The target is the host attachment protein from Rhodanobacteraceae.

Target sequence: MTSTWILVADAARARVFESERRGGPWTVVSCLANPDGRAPGRDATTERAPRTMESVGSARHAIEPHTTLRDKSSERFARMLRDELDRGCTERRCEQLVLVAPPRFLGTLHGVLDKALRERISGELQNDFTALEELDVRERVMRELPV

Starting binder: MTVKEVEEKFMSKIGSKLSPGEKKQLRFFFRNFEGFLDELDPNDEESIEDTIDSLEYFKKLGEAFGKDEEVEEAFEEAREYLVKLFEEKLKELQ

Predicted complex (target, then binder):
Amino acid sequence: MTSTWILVADAARARVFESERRGGPWTVVSCLANPDGRAPGRDATTERAPRTMESVGSARHAIEPHTTLRDKSSERFARMLRDELDRGCTERRCEQLVLVAPPRFLGTLHGVLDKALRERISGELQNDFTALEELDVRERVMRELPV
Amino acid sequence: MTVKEVEEKFMSKIGSKLSPGEKKQLRFFFRNFEGFLDELDPNDEESIEDTIDSLEYFKKLGEAFGKDEEVEEAFEEAREYLVKLFEEKLKELQ
């Protein structure tokens, strides 16, 4: 049996679940909120123009210039999550790590994760499940990953 | 070319330079990206933005791995193919 931590997060909030065995119950081991406290991008739609295929193509060699206070806030929150996950590894409770977050925040997480944590990753889903109740999160993740 | 074929070409080229964990991350990425294309809706801005964000995540993943020029070139080549698949899918749906 391998102890697995499941991070379910976006730029605003996160929960860390622990599963001691595949198909077993999950327990919540941490709940974290970004101190800067903004709702995910849907509530901030007026500040950011939708991207087009032209912006994807033109930006393949350069990052779009949308680094903002929100991006720096997300990076700080991702570092908080990294520190929590590192603690789990030190306590030998996080032998495997599953990341569940929207693709933009996953990118931010990977910018701050160290090699030891990345090597523990056993699953990733590019979804924002932070608003789902715990049983619904478990069902959605188990549908896609062997947890 | 399919997402699976892009993955196979990418892994055959530089998979030997990747840790087992890094390989798993990439396999999950390609599976998730295939899902975004399968569910792509040109009338749903969120669907398009998520797909674009997934391509940016792939770029950031390559940067985080911090390997050599061969790996960096492979990431860029694969991203170019994935962008092409995204463009082709949008054309088909429009």
């Amino acid at each position: 049996m391998t102890s697995t931590w499941i991070l379910v997060a976006d730029a605003a909030r996160a929960r860390v679940f622990e599963s001691e065995r595949r198909g077993g119950p999950w327990t919540v081991v941490s709940c974290l909120a970004n101190p800067d406290g903004r709702a995910p991008g849907r509530d901030a739609t007026t500040e950011r123009a939708p991207r087009t295929m032209e912006s994807v193509g033109s930006a393949r060699h350069a990052i779009e210039p949308h680094t903002t206070l929100r991006d720096k806030s997300s990076e700080r929150f991702a570092r908080m999550l990294r520190d929590e996950l590192d603690r789990g590894c030190t306590e030998r409770r996080c032998e495997q790590l599953v990341l569940v977050a929207p693709p933009r925040f996953l990118g931010t997480l990977h910018g701050v994760l160290d090699k030891a944590l990345r090597e523990r990753i056993s699953g990733e889903l590019q979804n924002d499940f932070t608003a789902l109740e715990e049983l619904d999160v478990r069902e959605r993740v188990m549908r896609e990953l062997p947890v | 070319m399919t997402v699976k074929e892009v993955e196979e070409k990418f892994m055959s080229k530089i998979g030997s330079k990747l840790s087992p964990g890094e390989k798993k991350q990439l396999r999950f990425f390609f599976r998730n990206f295939e899902g975004f294309l399968d569910e792509l809706d040109p009338n749903d801005e969120e669907s398009i933005e998520d797909t674009i964000d997934s391509l940016e995540y792939f770029k950031k993943l390559g940067e985080a791995f911090g390997k050599d020029e061969e790996v960096e070139e492979a990431f860029e080549e694969a991203r170019e193919y994935l962008v092409k698949l995204f463009e082709e899918k949008l054309k088909e749906l429009q």

Every structure and binding outcome here is a prediction from a computed model, not a measurement.

## Candidate 1: R31N

Problem: What happens when R31N puts a shorter, neutral side chain on the binder's second helix?

Solution: The candidate ranks about the same, so the starting binder remains the parent, the best design so far. R31 forms a salt bridge with target E144, whereas N31 has no lasting partner. Binder E46 gains a salt bridge with target R42, so the old bridge may be either dispensable or compensated for.

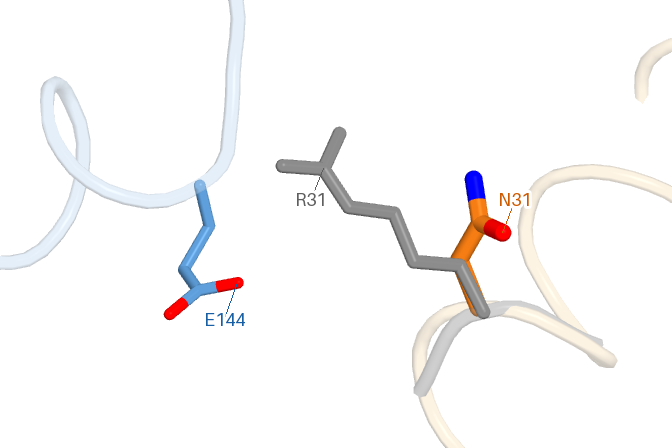
R31N beside target E144, with the old side chain in gray, the new one in orange and the target in blue. Throughout, dashed lines are the polar contacts of just the one model drawn; some don't hold up in repeat predictions, and the text doesn't count them.

## Candidate 2: D50N and E56D

Problem: How does the binder fare with both D50N and E56D on its third helix?

Solution: It is predicted to bind better and becomes the parent. D50 only grazes target P103, while N50 rests against it, perhaps because a neutral amide suits the nonpolar ring. Neither E56 nor D56 holds a contact here. The binder also shifts, losing the contact of I52 with target R51 and those of F86 and E87 with target M53. Neither edit can take the credit alone.

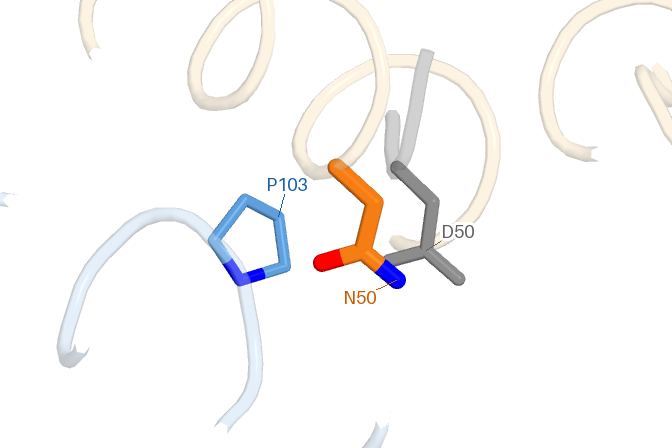
D50N next to target P103.

## Candidate 3: P20E and R31F

Problem: Do P20E and R31F, both on the binder's second helix, help or hurt?

Solution: Together they are expected to hurt, and the parent stays. Position 20 has no steady partner either way. In this parent, R31 makes a salt bridge and a backbone hydrogen bond with target E144, which F31 merely brushes. New contacts arise, including a salt bridge from binder D56 to target R51. The lost E144 bonds may matter, but R31N was tolerated earlier, so the aromatic ring or P20E could equally be responsible.

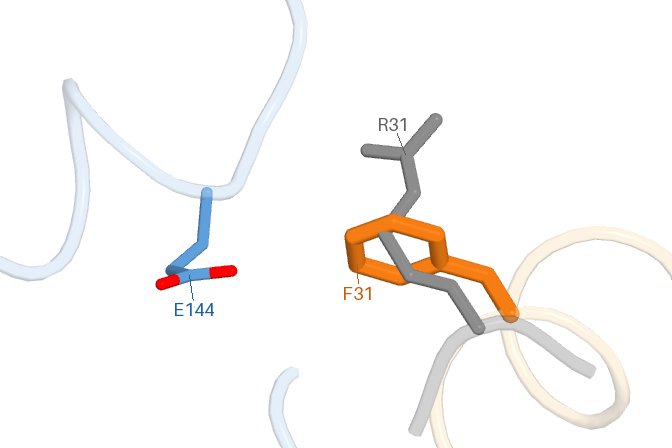
R31F with target E144.

## Candidate 4: K60N

Problem: What does K60N, which removes a positive charge from the binder's third helix, do?

Solution: This edit ranks better and is carried forward. K60 lies against target G107 and hydrogen-bonds to its backbone, and N60 gives up both contacts. As the binder shifts, its F28 leaves target L145, its K24 bonds to the backbone of target I121, and its E45 and I52 meet target P50 and R51, respectively. The shorter side chain may let the binder settle more favorably.

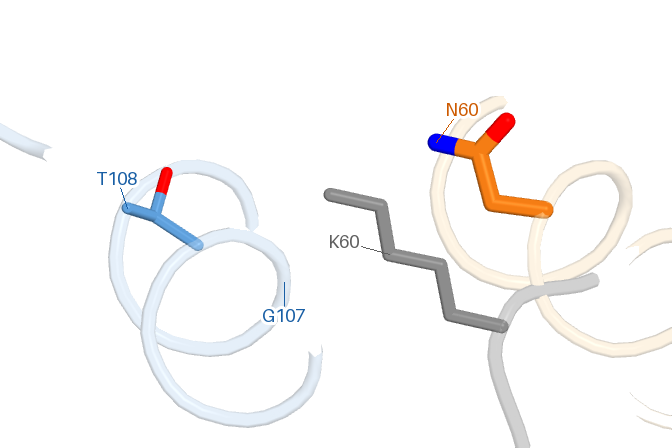
K60N near target G107 and T108.

## Candidate 5: F29A

Problem: What follows when F29A trims an aromatic ring from the binder's second helix?

Solution: Predicted binding is far worse, and the edit is dropped. F29 has only a glancing contact with target Q126, yet the A29 binder cannot be placed reliably on the target. So small a contact does not explain the loss. The ring may instead support the binder's own fold.

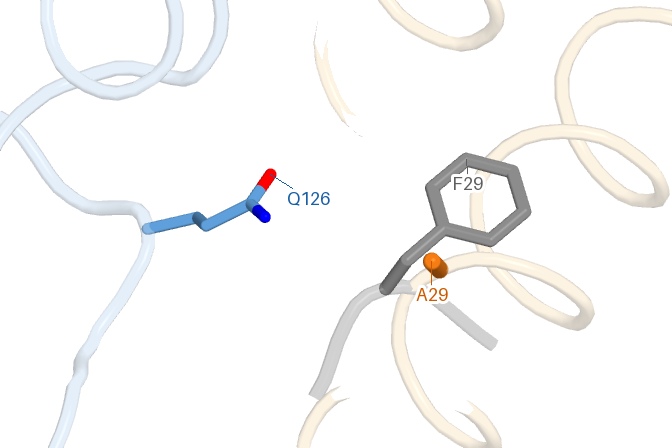
F29A beside target Q126.

## Candidate 6: F36Y and D53E

Problem: How do two conservative edits, F36Y on the binder's second helix and D53E on its third, compare with the parent?

Solution: They rank far worse and are not kept. In the parent, F36 sits against target P103 and Q126, while D53 touches P103 and forms a salt bridge with target R51. The candidate has no dependable bound arrangement. An added hydroxyl or a longer acid could crowd this patch, but their effects cannot be separated.

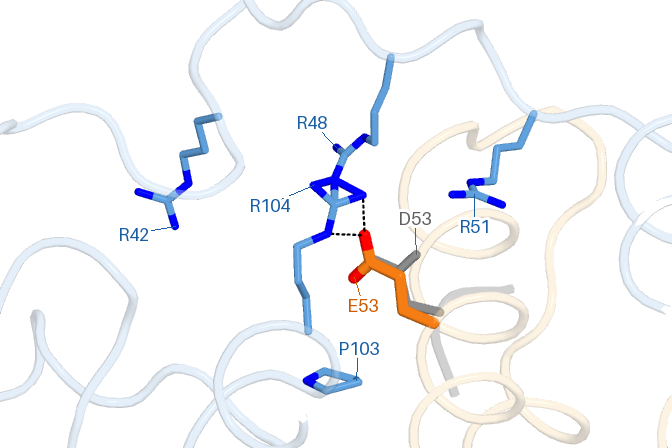
D53E among target R42, R48, R51, P103 and R104.

## Candidate 7: N32I

Problem: What is the effect of N32I, a polar-to-hydrophobic edit on the binder's second helix?

Solution: It is expected to hurt greatly, so N32 stays. The asparagine hydrogen-bonds to the backbone of target E124 and Q126 and lies against L125 and Q126. With isoleucine, no convincing complex emerges. This target strand probably needs a polar partner for its exposed backbone, and a hydrocarbon side chain offers none.

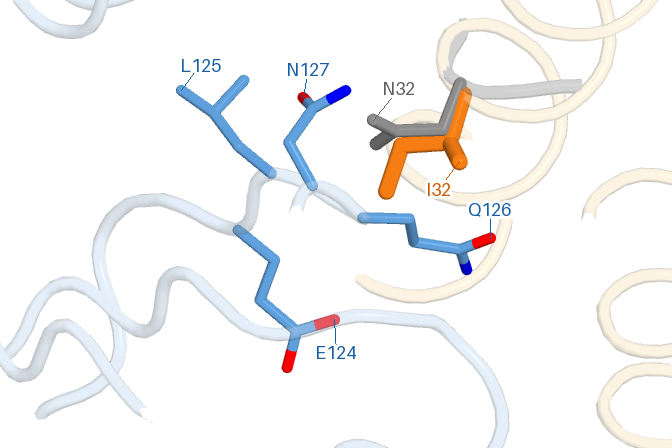
N32I laid onto the parent's pose, with target E124, L125, Q126 and N127.

## Candidate 8: Y57R

Problem: Where does the binder rank when Y57R puts a positive charge on its third helix?

Solution: It ranks far worse, leaving the parent in place. Y57 covers target L106, G107 and H110 and hydrogen-bonds to H110 and E124. The arginine variant's position on the target is uncertain. Arginine can donate hydrogen bonds too, but it likely cannot reproduce the fit of a broad ring tipped with a hydroxyl.

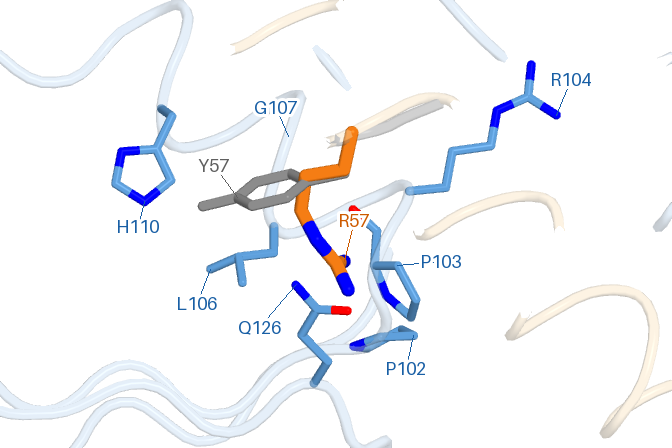
Y57R overlaid on the parent's pose, near target P103, L106, G107, H110 and Q126.

## Candidate 9: R79F and F86V

Problem: What comes of pairing R79F with F86V on the binder's fourth helix?

Solution: The candidate is predicted to bind worse and is set aside. R79 hydrogen-bonds to the backbone of target V56, whereas F79 leans on target R60. Position 86 trades target M53 for V56. Binder Y57 also loses its hydrogen bond to target E124. The new packing may not repay the lost bonds, though neither edit can be singled out.

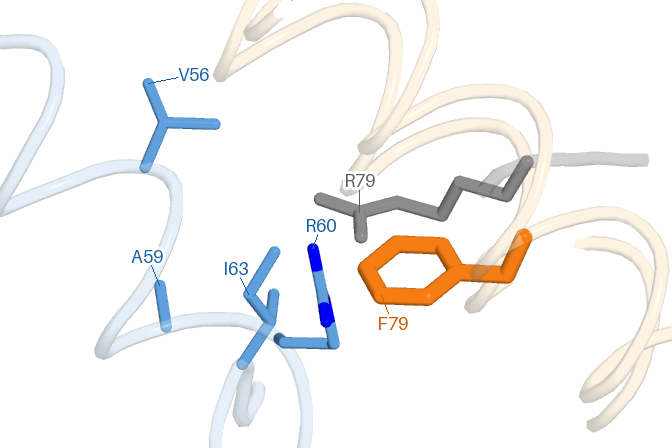
R79F with target V56, A59, R60 and I63.

## Candidate 10: Y57I

Problem: How does Y57I, a branched hydrophobic replacement on the binder's third helix, perform?

Solution: Its predicted binding is far worse, and Y57 is retained. Tyrosine's contacts with target L106, G107, H110 and E124 give way to a complex that cannot be modelled with confidence. Isoleucine has neither the ring nor the hydroxyl. Taken with Y57R, this suggests that the site favors aromatic packing and hydrogen bonding together.

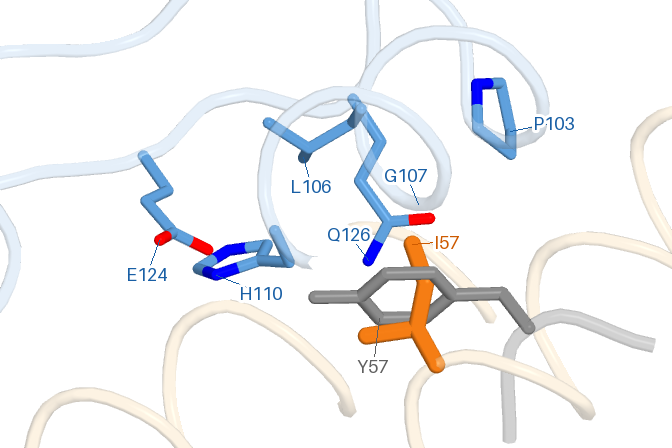
Y57I among target P103, L106, G107, H110, E124 and Q126.

## Candidate 11: K24R

Problem: Does K24R, which keeps a positive charge on the binder's second helix, change the ranking?

Solution: The candidate ranks far worse, so the lysine stays. Both side chains hydrogen-bond to the backbone of target I121. Elsewhere, binder Q25 gains packing against target H110, and binder E45 parts from target P50. These modest changes do not account for so large a drop.

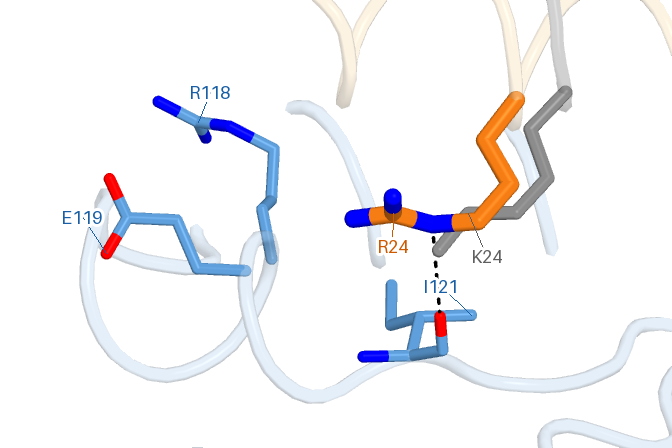
K24R near target R118, E119 and I121.

## Candidate 12: N32H and F36Q

Problem: What if the binder's second helix carries both N32H and F36Q?

Solution: The pair is expected to hurt badly and is discarded. In the parent, N32 bonds to the backbone of target E124 and Q126, and F36 covers target P103 and Q126. The candidate finds no trustworthy placement. Histidine may be the wrong shape for those bonds, and glutamine lacks a nonpolar face for the proline, but either edit could dominate.

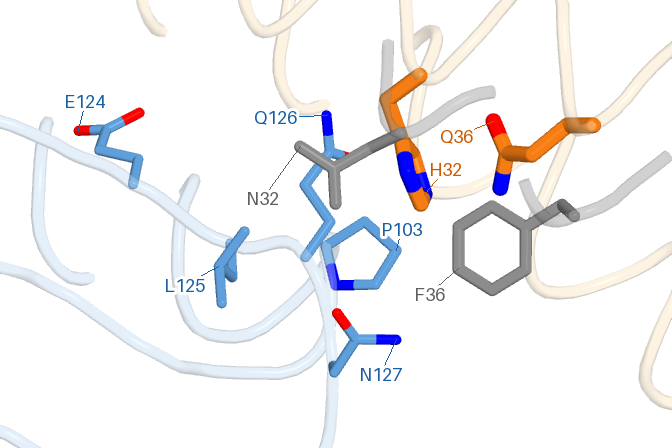
N32H and F36Q with target P103, E124, L125, Q126 and N127.

## Candidate 13: D53M

Problem: How does the binder respond to D53M, which swaps an acid on its third helix for a flexible nonpolar chain?

Solution: It is predicted to bind far worse, and the parent is unchanged. D53 pairs with target R51 and touches target P103, while the M53 binder has no well-defined bound position. Losing the charge is a plausible cause. The candidate containing D53E kept the charge and also fell, so length may matter too, although F36Y clouds that comparison.

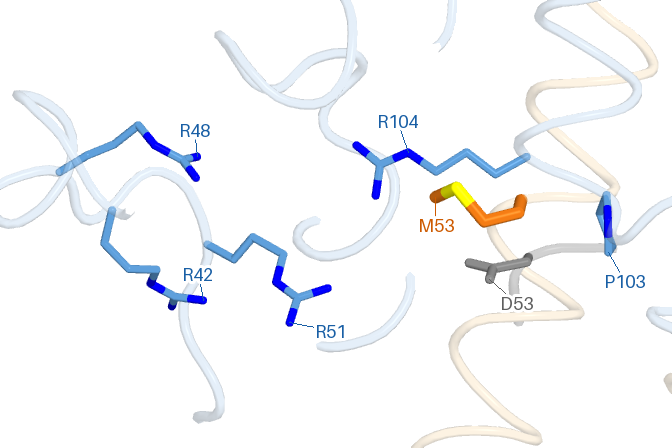
D53M amid target R42, R48, R51, P103 and R104.

## Candidate 14: Q25I

Problem: What does Q25I, replacing an amide with a hydrocarbon on the binder's second helix, bring?

Solution: It ranks far better and becomes the parent. Q25 hydrogen-bonds to target H110, whereas I25 nestles among target H110, R118 and I121. Binder S19 and the backbone of G21 gain hydrogen bonds to target E119, and binder F28 regains target L145. Binder K24 and S54 lose their respective contacts with target I121 and P103. Filling this partly nonpolar patch appears to be worth more than the original hydrogen bond.

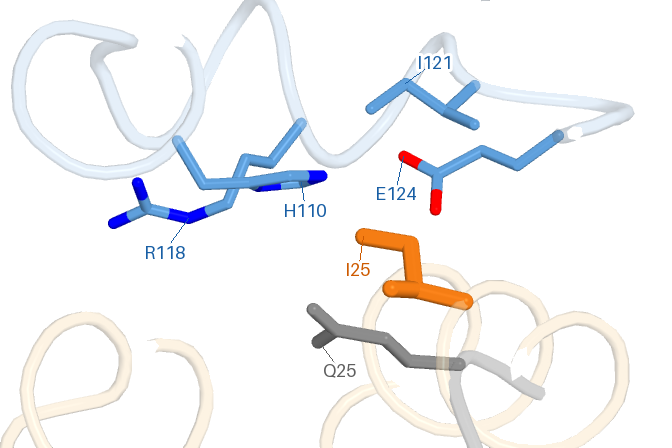
Q25I with target H110, R118, I121 and E124.

## Candidate 15: F28R and R79Y

Problem: What is the result of combining F28R on the binder's second helix with R79Y on its fourth?

Solution: Modelled binding is far worse, and neither edit is kept. F28 spreads over target S122, G123, E124 and L145, while R79 only skims target R60. The candidate yields no reliable complex. Losing the ring that covers the target strand seems the likelier cause, but F28R is not tested alone.

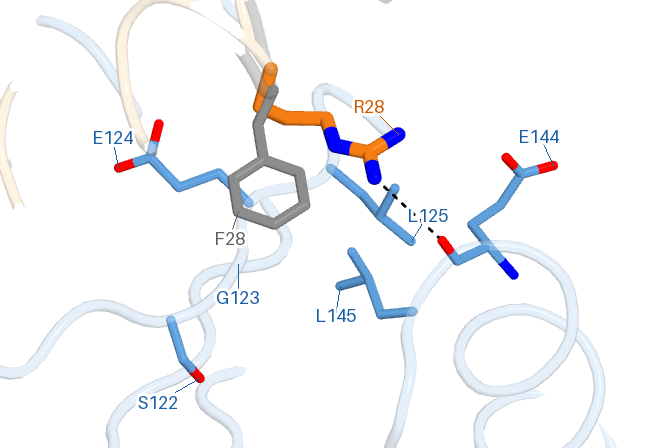
F28R beside target S122, G123, E124, L125, E144 and L145.

## Candidate 16: S54L

Problem: Does S54L, a larger and more hydrophobic side chain on the binder's third helix, help or hurt?

Solution: It is expected to hurt severely, so S54 remains. Serine hydrogen-bonds to target Q126, while leucine presses against target P103 and Q126. Binder N32 trades its bond to the Q126 backbone for another to that residue and loses target L125, and binder F28 loses target E124. Despite added packing by binder I25 and Y57, the extra bulk seems to disturb the fit along the strand.

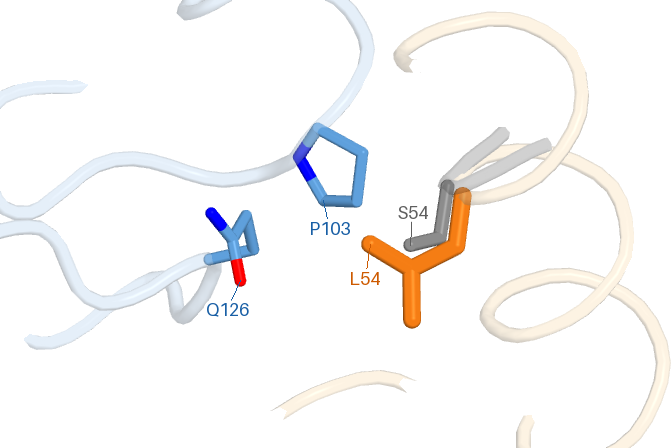
S54L next to target P103 and Q126.

## Candidate 17: N32Q and L61G

Problem: How do N32Q on the binder's second helix and L61G on its third rank together?

Solution: They rank far worse, and the parent stands. Q32 keeps the backbone bond to target Q126 but loses the hold N32 has on target E124 and L125. G61 lacks the contact L61 makes with target H110. Binder I25 exchanges target R118 for E124, and the bonds to target E119 vanish. The longer amide may fit the strand poorly, and glycine may loosen the helix, but their shares are unknown.

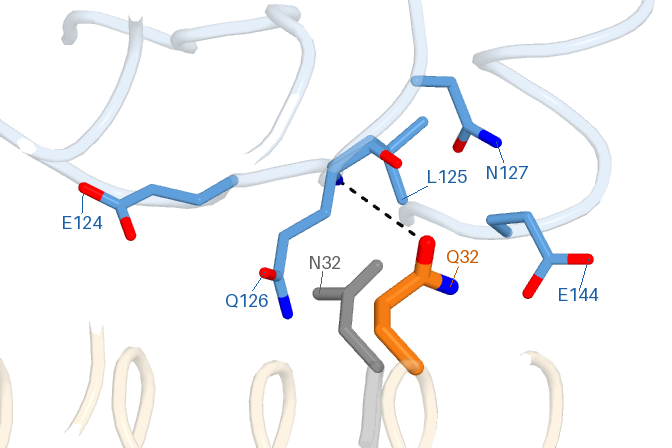
N32Q near target E124, L125, Q126, N127 and E144.

## What the predictions favor

The best design is candidate 14, which carries Q25I, D50N, E56D and K60N. It ranks far better than the start, and its interface is modelled with confidence.

Final binder: MTVKEVEEKFMSKIGSKLSPGEKKILRFFFRNFEGFLDELDPNDEESIENTIDSLDYFKNLGEAFGKDEEVEEAFEEAREYLVKLFEEKLKELQ

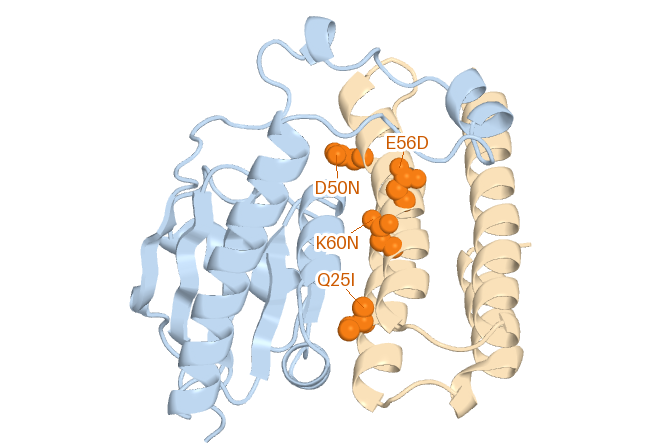
The whole final complex, with the target in pale blue, the binder in pale orange and side chains that differ from the start as orange spheres.

The predictions favor a binder whose second and third helices cover the target's G123 to Q126 strand and its P103 to H110 helix. On the binder's second helix, that means a hydrophobic isoleucine at 25, phenylalanines at 28 and 36, and an asparagine at 32 to bond with the strand backbone. On the third, it means an aspartate at 53 facing target R51, a small serine at 54 for target Q126, and a tyrosine at 57 that both packs and hydrogen-bonds. Asparagine is preferred to lysine at 60, and N50 with D56 is favored as a pair. Support for F28, F36 and L61 rests on their contacts and on paired edits only.

The predictions argue against adding bulk at binder position 54, putting nonpolar side chains at 32 or 53, and removing the rings at 29 or 57. Even similar chemistry calls for care, since K24R keeps its charge and its contact yet ranks far worse.